Mutating a minibinder against a DUF5655 protein

The target is a DUF5655 domain-containing protein from Micrococcales.

Target sequence: MTDEQRAWTVDDHLRDADPAHVELWRQVVALVEACGPVEVHAHKTTVTFAGTRRGFAGARPTRHGVDGFLDLQREVGPDPRIVHVSPYTKRLFVHRFRITSAADLDDEFAGWVREAYAVGAGAHLS

Starting binder: QKKKKKKLFQAYFRRKLKYYKKKIRKELAASSSSSISEDEITEDEIDELMPEYIFKIMFAFDD

In silico complex, binder last:
């Protein structure tokens, strides 16, 4: 049962999406969860992931595949999976990503997710 | 062409980030006791609420 602070659910983002893109999304979530404990928050616009210190990533299935963002302590790329990058806070750069196939979820992408997870635990503060 | 789009996105993102940070700061001050002013709200408090808006900002640019 959802509480009133979480009027949106993960299923709200999945039930009308292309099943192939939902599968890609589940694979992105698996990479996030493989890093360790994470809070999953559903919002109107997307699903976000938070560690012990802060949110560090978000993702949802779209008509293109999976669209999302990662908060990293550096700029990565250039890479076709990275659509935009911008300074975000004093030490962080937000990266908008787009995943269009399972091949995009390689060891390099998994490494970026681990870097973002470390941000969620407060690594950028040391 | 890609370098020009990067600059356009960063200017857009900076502008929207400033707008939403101000909005969050006002909402936090209004929802707390009257003893907390906007100036007492830390960057960490704003950053905890910002992820919800990041996706919205980025998708609006692409559309």
């Amino acid at each position: 049962m959802t509480d009133e602070q979480r009027a949106w659910t993960v299923d709200d983002h999945l039930r009308d999406a292309d099943p192939a893109h939902v599968e890609l999304w589940r694979q992105v979530v698996a990479l996030v969860e493989a890093c360790g404990p994470v809070e999953v928050h559903a919002h109107k616009t997307t699903v976000t992931f938070a560690g012990t210190r802060r949110g560090f990533a978000g993702a949802r299935p779209t008509r293109h595949g999976v669209d999302g963002f990662l908060d990293l302590q550096r700029e990565v790329g250039p890479d076709p999976r990275i659509v935009h990058v911008s300074p975000y806070t004093k030490r962080l750069f937000v990266h908008r990503f787009r995943i269009t196939s399972a091949a995009d979820l390689d060891d390099e992408f998994a490494g970026w997710v681990r870097e973002a997870y470390a941000v969620g635990a407060g690594a950028h503060l040391s | 062409q890609k370098k020009k789009k990067k600059k356009l996105f960063q200017a857009y993102f900076r502008r929207k980030l400033k707008y939403y940070k101000k909005k969050i700061r006002k909402e936090l001050a209004a929802s707390s006791s009257s003893s907390i002013s906007e100036d007492e709200i830390t960057e960490d408090e704003i950053d905890e609420l910002m992820p919800e808006y990041i996706f919205k900002i980025m998708f609006a640019f692409d559309d």

Every structure and binding outcome here comes from computation, not from experiment.

1. Glu52Phe with Phe55Met scores below the starting design, which remains the reference. In the binder's second helix, Glu52 lies against target His43 and hydrogen-bonds through its backbone to target Thr45, while Phe55 covers target Thr45, Thr46, Arg60 and Asp67 through Phe69. The variant cannot be placed reliably, so its contacts offer no explanation.

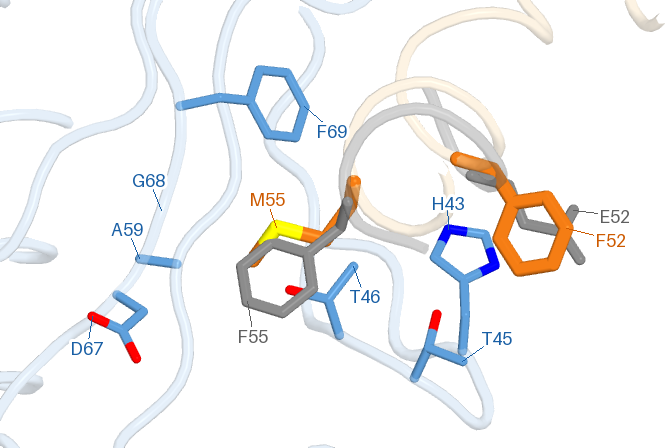
Phe55Met and Glu52Phe near target His43, Thr45 and Phe69, with old side chains gray, new ones orange and target residues blue. The close-ups each come from a single predicted structure, whose polar contacts are dashed; the text counts only contacts that most of the models share.

2. With Glu27Ile and Phe55Gly, predicted affinity rises, and this becomes the reference. Position 27, in the first helix, makes no lasting contact in either form. Gly55 gives up the ring's broad footprint and only grazes target Phe69, but binder Phe59 now reaches target Gly68, and binder Asp47 settles against target Arg54. Removing bulk may let the helix seat better, though the mutations are not separated.

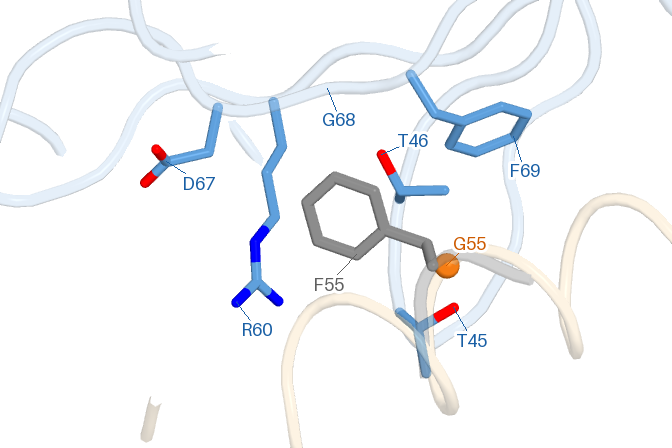
Phe55Gly beside target Thr45, Arg60, Gly68 and Phe69.

3. Lys56Glu with Met58Leu is superior by the score and is carried forward. Position 56 stays against target Thr45, while Leu58 exchanges target Val94 for Phe69 and keeps target Arg96. The binder shifts, gaining hydrogen bonds from its Gln10 to target Ser86 and its Lys21 to the target Tyr88 backbone, plus a salt bridge from its Asp44 to target Arg91. These may outweigh the losses: binder Lys6 releases target Glu75, and binder Phe9 leaves target Val85 and Ser86.

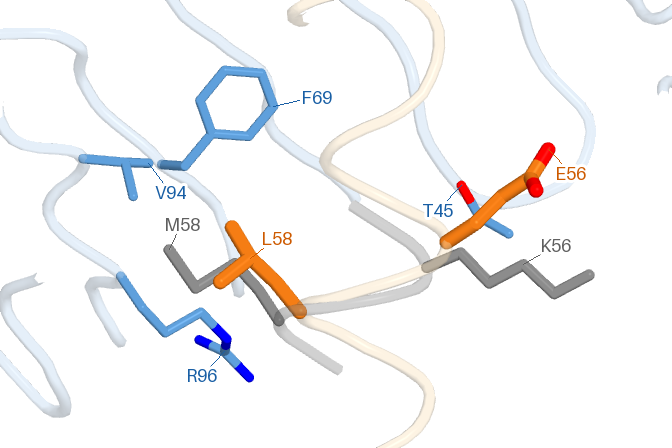
Met58Leu and Lys56Glu with target Thr45, Phe69, Val94 and Arg96.

4. Phe9Tyr and Phe13Asn send computed binding down sharply. In the first helix, Tyr9 keeps the contact with target His84. Asn13 replaces aromatic packing against target Ser86 and Val94 with hydrogen bonds to His84 and Ser86, and binder Gln10 loses its own bond to that serine. Despite gains elsewhere, a small amide probably substitutes poorly for a ring covering these strands.

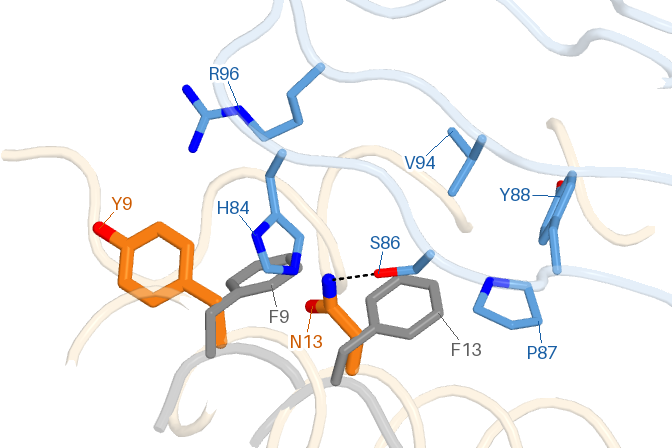
Phe13Asn and Phe9Tyr near target His84, Ser86 and Val94.

5. Phe13Met with Asp47Tyr scores far below the reference. The pair removes the ring over target Ser86 and Val94 and enlarges residue 47, which rests against target Thr89 and bonds through its backbone to target Arg54. No dependable binding mode emerges, so either mutation could be responsible.

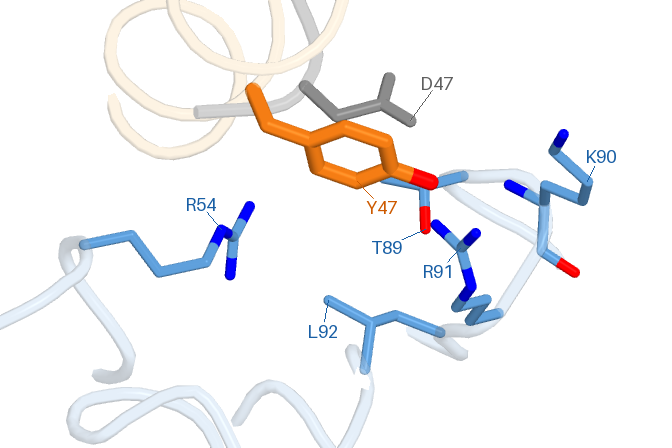
Asp47Tyr, overlaid on the reference pose, near target Arg54, Thr89 and Arg91.

6. For Gln10Trp with Asp62Gln, predicted affinity falls. Gln10 hydrogen-bonds to target Ser86 and the Val85 backbone, whereas tryptophan simply leans on target Pro87. Neutral Gln62, in the binder's tail, loses the salt bridge to target Arg96, although binder Asp63 takes it over. That compensation suggests the lost hydrogen bonds matter more, including the one from binder Lys21.

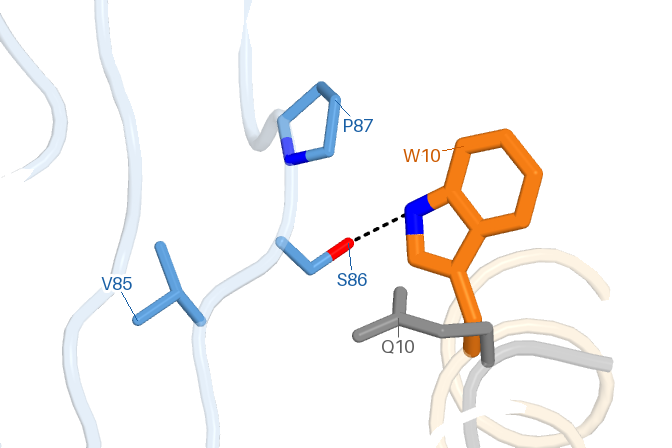
Gln10Trp beside target Val85, Ser86 and Pro87.

7. Leu17Gly with Phe61Met is far inferior by the score. Leu17 lies against target Tyr88, while Phe61 only brushes target His84. The variant's placement is uncertain, but glycine seems the likelier culprit, since it removes a hydrophobic contact and may loosen the first helix.

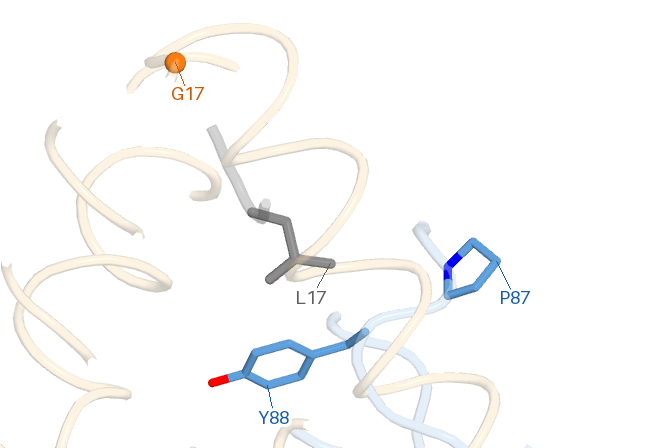
Leu17Gly, overlaid on the reference pose, with target Pro87 and Tyr88.

8. Asp47Glu and Met50Leu leave computed binding essentially unchanged, and neither is kept. Glu47 preserves the contacts with target Arg54 and Thr89, and Leu50 meets target Tyr88 as methionine does. Both substitutions conserve the local chemistry, and binder Lys21 loses its hydrogen bond without an evident net cost.

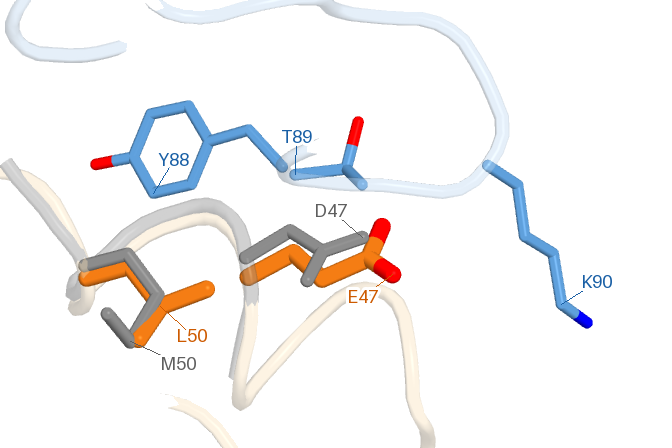
Asp47Glu and Met50Leu by target Tyr88, Thr89 and Lys90.

9. Tyr19Leu with Glu52Gln scores about level with the reference, which stays. Position 19 is off the interface, and Gln52 keeps the contact with target His43, suggesting that charge is dispensable there. Binder Phe61 and Asp62 gain contacts with target His84, while binder Lys21 again loses its bond.

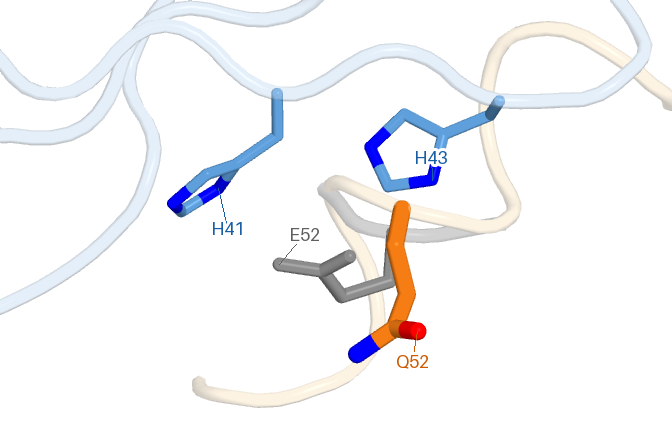
Glu52Gln near target His41 and His43.

10. Lys23Glu with Leu58Phe lowers predicted affinity. Neither residue at position 23 engages the target. Phe58 keeps target Phe69 and Arg96 and adds Val94, but its binder neighbour Phe59 loses target Gly68. The larger ring may gain its contact at that neighbour's expense.

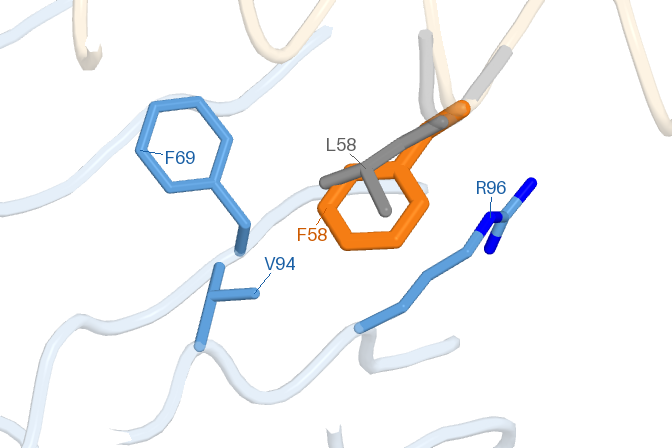
Leu58Phe among target Phe69, Val94 and Arg96.

11. Glu45Asp with Leu58Phe also scores below the reference. Position 45 has no persistent contact either way, Phe58 makes the same contacts as in the previous trial, and binder Phe59 again leaves target Gly68. The same result with a different noncontacting partner points to Phe58, probably too bulky for this spot.

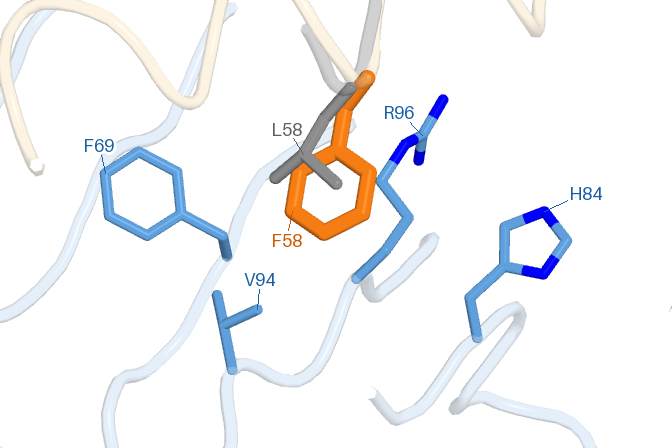
Leu58Phe with target Phe69, His84, Val94 and Arg96.

12. With Lys6Glu and Ala60Asn, computed binding goes up, and both enter the reference. Lys6 has had no stable partner since the binder shifted, whereas Glu6 hydrogen-bonds to target His84, a natural pairing of carboxylate and imidazole. Asn60 skims target Thr45, where alanine had no lasting contact. The new bond plausibly explains the gain, which comes even though binder Asp62 loses its salt bridge to target Arg96.

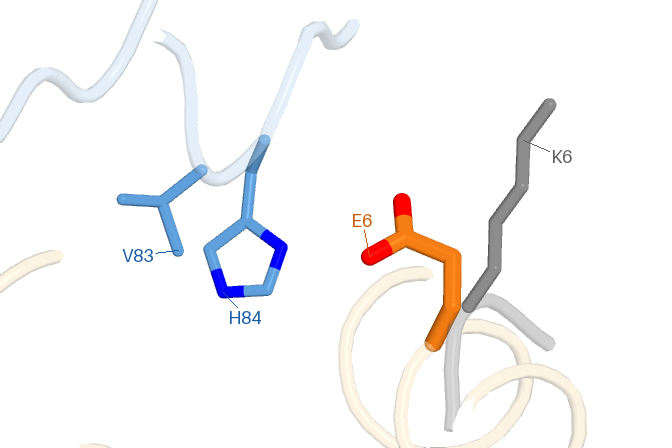
Lys6Glu beside target Val83 and His84.

13. Gln1Ser with Met50Leu scores above the reference and replaces it. The binder's first residue stays clear of the target, and position 50 still lies against target Tyr88, so the contacts do not explain the gain. Met50Leu made no net difference alongside Asp47Glu, and cannot be credited alone.

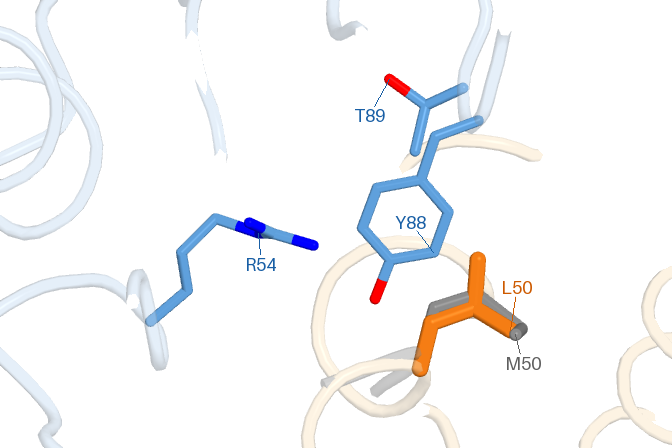
Met50Leu near target Arg54, Tyr88 and Thr89.

14. Asp44Val with Glu56Lys is inferior by the score. Val44 trades the salt bridge to target Arg91 for contact with target Leu125. Lys56 has a weaker hold on target Thr45 than glutamate, and binder Phe59 loses that threonine. Binder Asp47 gains interactions with target Arg54 and His124, apparently too little to make up for removing two acids.

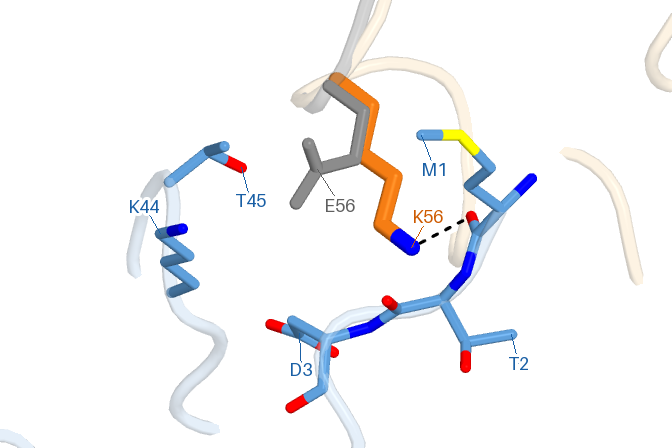
Glu56Lys near target Asp3, Lys44 and Thr45.

15. With Glu6Ser and Asp47His, predicted affinity falls steeply. The shorter Ser6 loses target His84, and His47 moves from target Arg54 and Thr89 to Tyr88. Salt bridges from binder Asp44 and Glu48 to target Arg91 and Arg53 disappear, as does the bond from binder Gln10 to target Ser86. Extra packing along the first helix seemingly cannot replace this polar network.

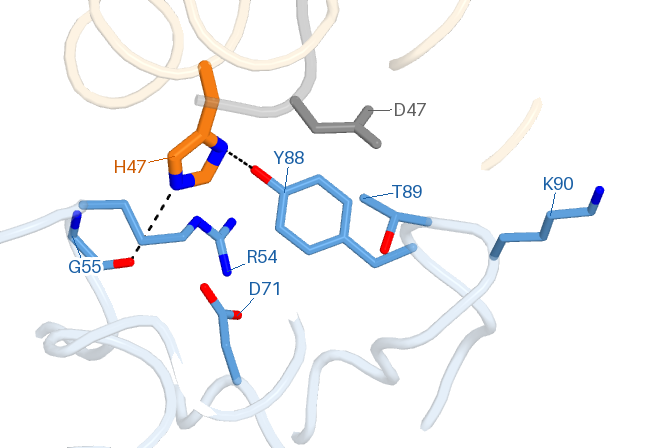
Asp47His among target Arg54, Tyr88 and Thr89.

16. Leu58Ala with Phe59His scores far below the reference. Ala58 touches target Arg96 but no longer reaches Phe69. Binder Phe59 spans target Thr45, Thr46, Arg60, Asp67, Gly68 and Arg96, of which the smaller, more polar histidine retains only Thr45. Losing so much packing likely outweighs the hydrogen bonds gained elsewhere.

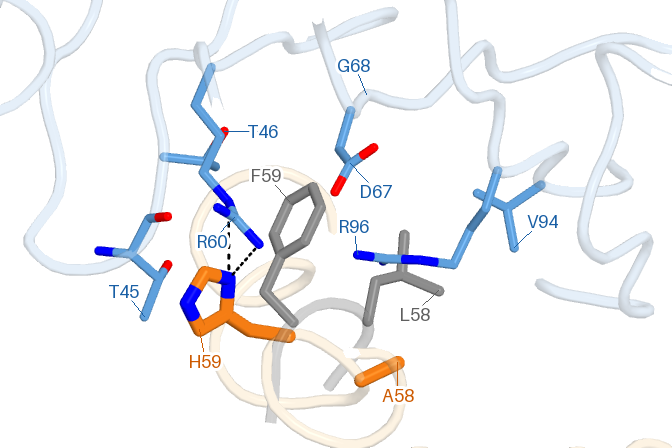
Phe59His and Leu58Ala with target Thr45, Arg60, Asp67 and Arg96.

The best design is that of trial 13, which scores far above the start and has a confidently predicted interface. It carries Gln1Ser, Lys6Glu, Glu27Ile, Met50Leu, Phe55Gly, Lys56Glu, Met58Leu and Ala60Asn.

Final binder: SKKKKEKLFQAYFRRKLKYYKKKIRKILAASSSSSISEDEITEDEIDELLPEYIGEILFNFDD

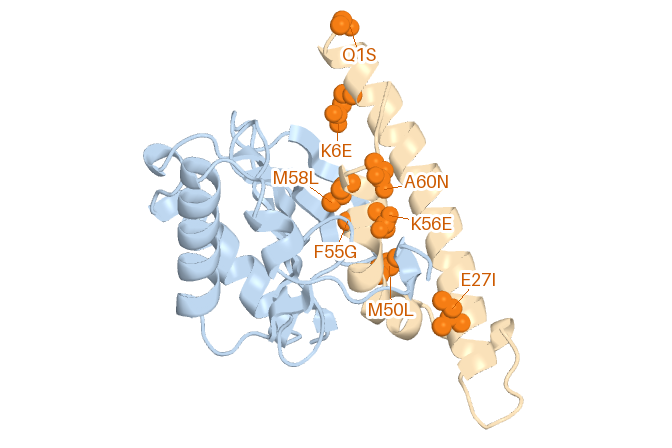
The final complex, with the target pale blue, the binder pale orange and side chains that differ from the start as orange spheres.

The predictions favor two helices laying hydrophobic side chains across the target's strands. Binder Phe13 covers target Ser86 and Val94; binder Leu17, Leu50 and Ile54 meet target Tyr88; binder Ile54 and Leu58 meet target Phe69; and binder Phe59 spreads over the patch around target Gly68. That ring appears best served by glycine at binder position 55 and a medium-sized leucine at 58.

Around this core, the models favor polar partners: binder Glu6 for target His84, binder Gln10 for target Val85 and Ser86, and binder Glu56 beside target Thr45. Acids at binder positions 44, 47 and 48 suit the basic loops bearing target Arg91, Arg54 and Arg53.

The predictions argue against aromatics at binder positions 10, 47 and 58, replacing Phe13 or Phe59, trimming Leu17 or Leu58, and removing the acids at 44 and 56. Because every trial pairs two mutations, these single-position preferences remain inferences.